Exploring an antibody interface with a nuclear transport factor 2 family protein

The target was a nuclear transport factor 2 family protein from Actinomycetota: MAEPEIERLLARYCQRCDDGDWEAFAELFAVDARFVVMGRTSEGRAAIRAFLEGSMPPERRGKHLIAQSDVEVDASGDTAFAVTDFTFVAKVDGGYAITSAGRYHDDLRRDAGGEWRFARREIRFL

The starting antibody Fv, with its heavy chain (HC) and light chain (LC) each numbered sequentially, was: VH: EVQLQESGAELMKPGASVKISCKATGYDLRLAGNEWIKQRPGHSLEWIGEIFPFLDLTYYNEKVKGKVTFTADASSNTAYMQLSSLTSEDSAVYYCARTSDDGIYWGQGTTLTVSS VL: DIELTQSPATLSVTPGDSVSLSCRASQSVGYNLHWYQQKSHESPRLLIKYADELQSGIPSRFSGSGSGTDFTLSINSVETEDFGVYFCQQKYGLPYTFGGGTKLDIK

All structures and binding effects described here were computed, not observed in experiments.

The first mutant combined HC R30W and HC F52W, and it was predicted to bind far more loosely than the starting design, our initial incumbent. HC R30 in CDR-H1 had only grazed target M38, while HC F52 in CDR-H2 had nestled against target M38, R40 and F51. The mutant could not be placed reliably on the target. Tryptophan may have been too bulky, though either substitution could have been responsible.

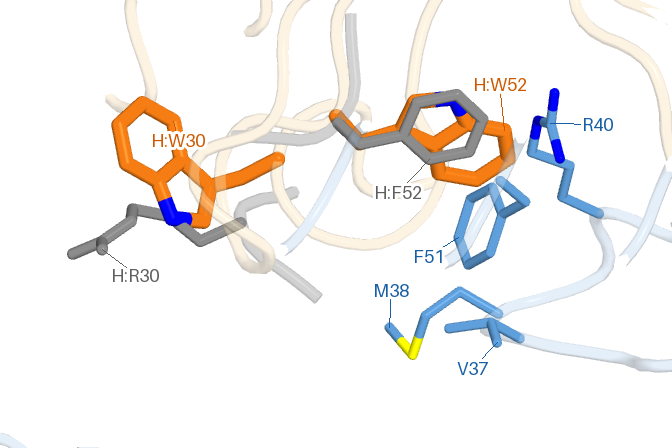
HC F52W and R30W near target M38, R40 and F51, with old side chains in gray, new ones in orange and target residues in blue. In every panel, a dashed line is a polar contact in that particular model; the discussion ignores those that don't recur across predictions.

With the incumbent as the baseline, HC D56G plus HC D101N raised predicted affinity. Glycine gave up the salt bridge and other contacts that HC D56 had made with target R60. In CDR-H3, HC D101 had sat close to target E122, one negative charge beside another. The neutral asparagine instead hydrogen-bonded to E122 and to the target backbone at M38, G39 and I123, while neighboring HC D102 gained a salt bridge with target R124. Trading repulsion for hydrogen bonds plausibly explained the gain, although neither substitution was tested alone. Both were carried forward.

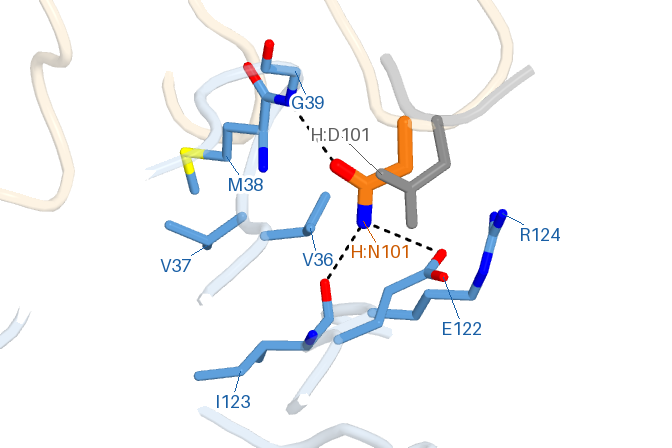
HC D101N near target M38, G39, E122 and I123, with the old binder laid onto the new pose.

The LC L94D mutant showed improved binding in the model. The leucine in CDR-L3 had hardly reached target R40, whereas aspartate formed a salt bridge with it. That arginine already paired with HC E50 and apparently had room for another acidic partner. This mutant became the incumbent.

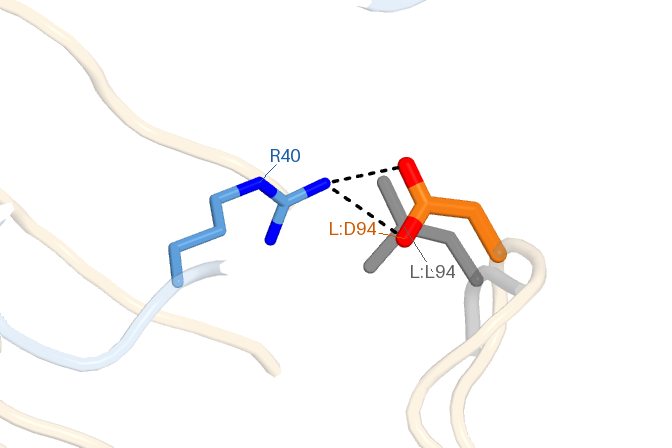
LC L94D beside target R40.

For HC F54L with LC G30R, the predicted interface was likely better than the incumbent's. Leucine kept the phenylalanine's contacts with target M38 and F125 and its backbone hydrogen bond to target R60, losing touch only with target S100. In CDR-L1, LC G30 had made no lasting contact, but arginine lay against target E43 and formed a salt bridge. LC N32 also gained a hydrogen bond to E43. Engaging this glutamate seemed the likelier source of the benefit, but the substitutions came together, and both were kept.

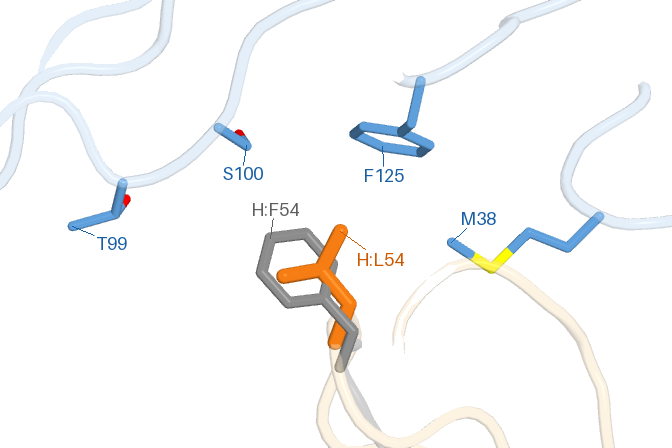
HC F54L near target M38, S100 and F125.

A mutant carrying HC G56D and LC D94E was expected to bind about as tightly as the incumbent. The restored aspartate rested against target R60 without recovering its salt bridge, and HC L55 lost its backbone hydrogen bond to that arginine. LC E94 paired with target R40 just as the shorter acid had. With little changed on balance, the incumbent stayed.

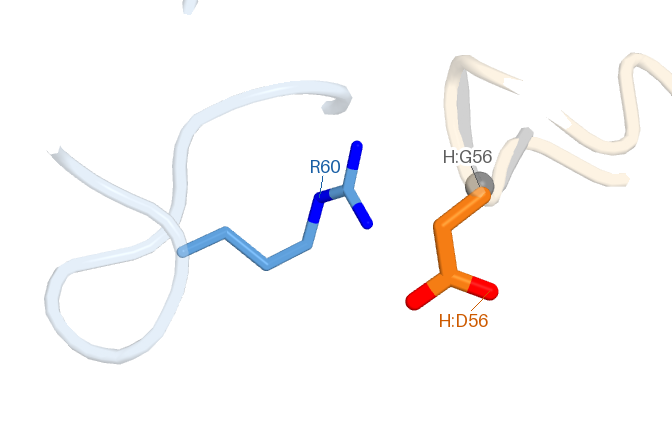
HC G56D beside target R60.

Measured against the incumbent, HC Y59H lowered computed affinity. The CDR-H2 tyrosine had leaned on target R40, which the smaller histidine only brushed. The salt bridge from LC D94 to R40 also disappeared, as did the hydrogen bond from LC N32 to target E43. The tyrosine may have held R40 in position for its other partners, and it was retained.

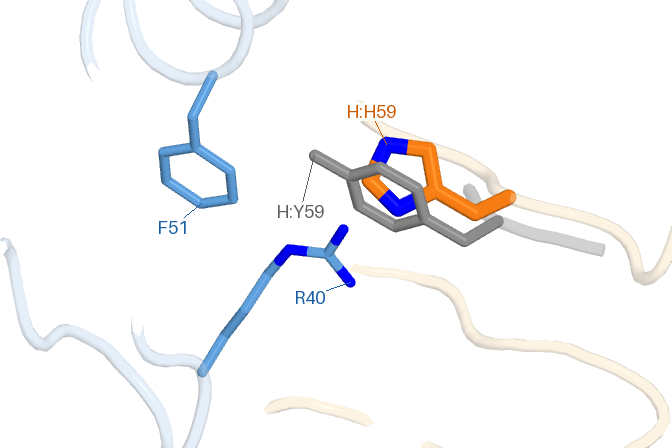
HC Y59H near target R40 and F51.

The mutant with HC L57S and HC Y59D showed greatly reduced binding in the prediction. HC L57 had covered F51, G54 and S55 on a target helix, but serine lost F51 and scarcely met the other two. HC D59 formed a salt bridge with target R40, yet LC D94 lost its own, so one ion pair merely replaced another. Contacts gained elsewhere, including a backbone hydrogen bond between HC G33 and target M38, did not compensate. Removing both large side chains probably cost too much packing, and the pair was dropped.

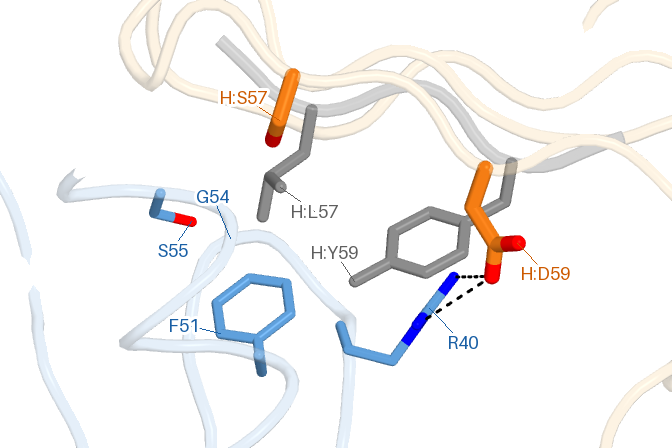
HC L57S and Y59D near target R40, F51, G54 and S55.

The modelled interface for HC S100M plus HC N101F was likely worse than the incumbent's. Methionine, like the serine before it, only skimmed target M38 and G39. Phenylalanine lay against target R124 but could not reproduce the asparagine's hydrogen bonds to target E122 and the nearby backbone. HC D102 also lost its salt bridge with R124. This spot appeared to need polar partners more than bulk, and neither substitution was kept.

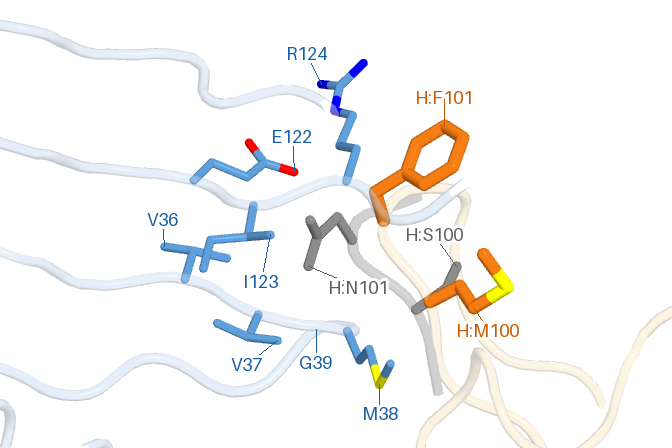
HC N101F and S100M near target M38, G39, E122, I123 and R124.

With LC N32K, the antibody was predicted to hold the target more loosely. Lysine might have seemed a natural match for target E43, to which the asparagine had hydrogen-bonded. Instead, the longer side chain settled against target T41 and bonded to its backbone. LC Y92 lost contact with E43, and LC D94 lost its salt bridge with target R40. Those losses probably outweighed the new contacts, so asparagine stayed.

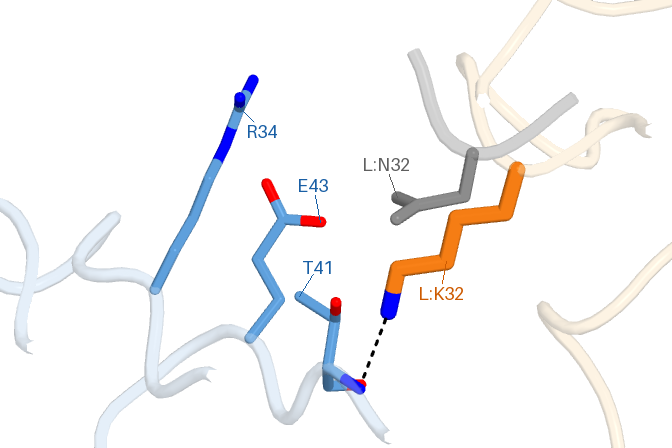
LC N32K near target R34, T41 and E43.

Relative to the incumbent, HC L54R with LC N32S decreased expected affinity. Arginine preserved the leucine's contacts with target M38, F125 and R60 and added a hydrogen bond to the backbone of target T99. Serine maintained the hydrogen bond to target E43. The contacts did not explain the decline, though placing a charge against greasy M38 and F125 may have carried a cost. The incumbent was unchanged.

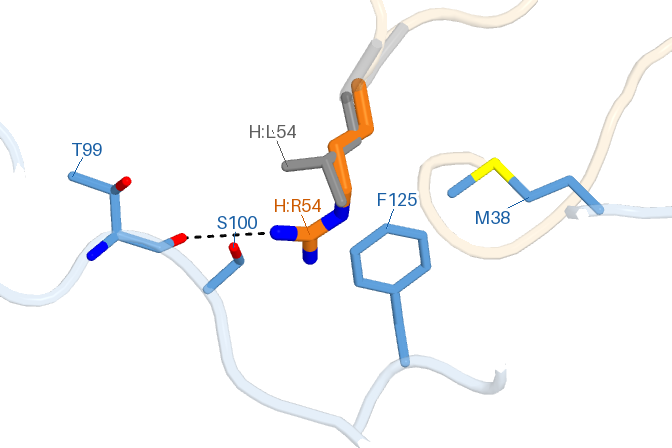
HC L54R near target M38, T99, S100 and F125.

The HC G56R and HC S100D mutant showed essentially unchanged binding in the model. Where glycine had just brushed target R60, arginine lay against it, perhaps offsetting added contact with charge repulsion. HC D100 stayed as marginal to target M38 and G39 as the serine had been. Neither substitution was adopted.

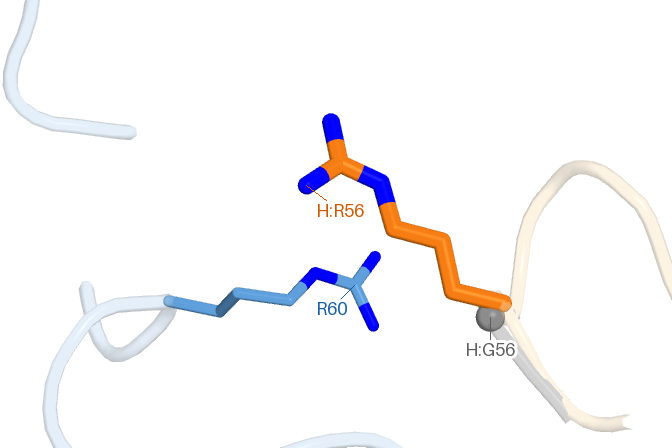
HC G56R beside target R60.

For HC N101V together with LC N32D, the computed interface was likely far worse than the incumbent's. Valine made none of the asparagine's hydrogen bonds and only grazed target V36, G39 and E122. LC D32 lost hold of target E43, as might be expected between two acids. The salt bridge from HC D102 to target R124 and a hydrogen bond from LC Y50 to target T41 also vanished. Disrupting two polar patches at once could account for the size of the drop. Both asparagines were retained.

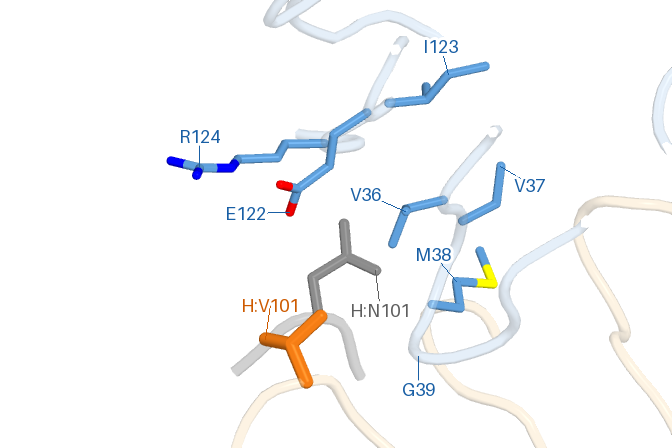
HC N101V near target V36, G39 and E122.

Adding HC P53I and LC G93S gave a mutant predicted to bind more tightly. Neither position made steady contact with the target before or after, so the contacts offered no explanation. Replacing a proline and a glycine could have subtly reshaped CDR-H2 and CDR-L3, but that remained speculation. This mutant became the incumbent.

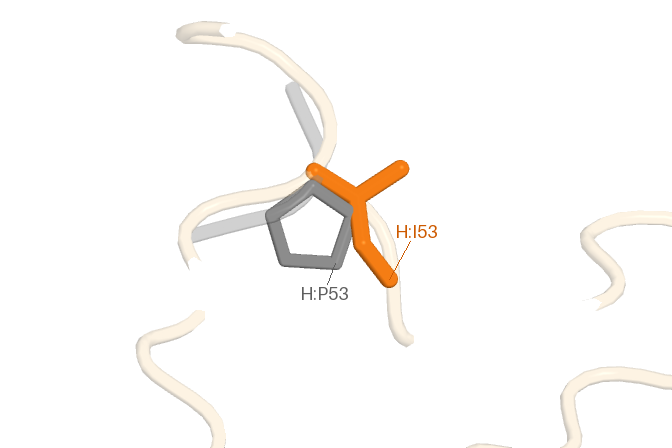
HC P53I, with no target residue close enough to be drawn.

Against that baseline, HC R30I plus HC A32M left predicted affinity about the same. Old and new side chains at both CDR-H1 positions only skirted target M38, suggesting that they lay too far out for added hydrophobicity to help. The incumbent stood.

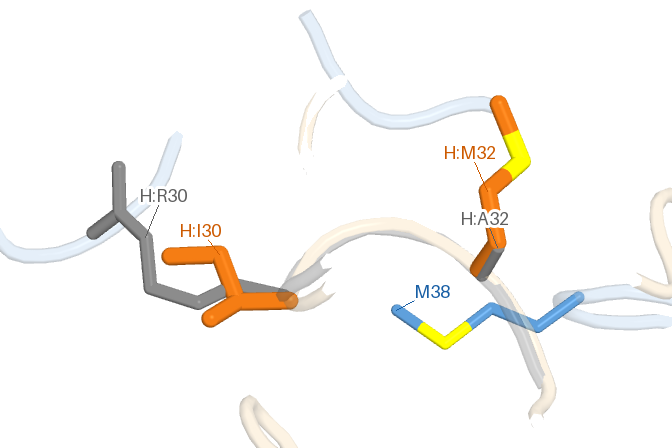
HC R30I and A32M near target M38.

The best design overall therefore carried HC P53I, F54L, D56G and D101N with LC G30R, G93S and L94D. It was predicted to bind far better than the starting antibody, with a confidently modelled interface.

Its sequence was: VH: EVQLQESGAELMKPGASVKISCKATGYDLRLAGNEWIKQRPGHSLEWIGEIFILLGLTYYNEKVKGKVTFTADASSNTAYMQLSSLTSEDSAVYYCARTSNDGIYWGQGTTLTVSS VL: DIELTQSPATLSVTPGDSVSLSCRASQSVRYNLHWYQQKSHESPRLLIKYADELQSGIPSRFSGSGSGTDFTLSINSVETEDFGVYFCQQKYSDPYTFGGGTKLDIK

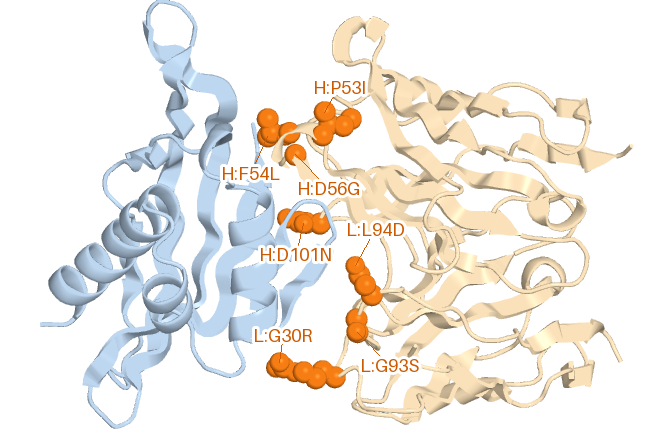
The whole final complex, with the target in pale blue, the binder in pale orange and side chains that differ from the start as orange spheres.

Taken together, the predictions favored a hydrophobic CDR-H2 ringed by well-matched polar contacts. HC F52, L54, L55 and L57 covered the patch around target M38, F51 and F125. Target R40 was best served by acids at HC 50 and LC 94, with HC Y59 alongside and a hydrogen bond from LC Y96. Target E122 and the nearby backbone suited a small, neutral hydrogen-bonding residue, asparagine, at HC 101, with HC D102 pairing with target R124. Target E43 suited arginine at LC 30 and asparagine at LC 32. HC 56 appeared tolerant, and HC P53I with LC G93S helped for reasons unknown.

The predictions argued against acids facing target E122 or E43, hydrophobic residues at HC 101, lysine at LC 32 and smaller side chains at HC 57 or 59. Tryptophans at HC 30 and 52 and arginine at HC 54 were also suspect, although many of these warnings came from paired substitutions. Above all, the predictions favored new contacts that left the existing ones intact.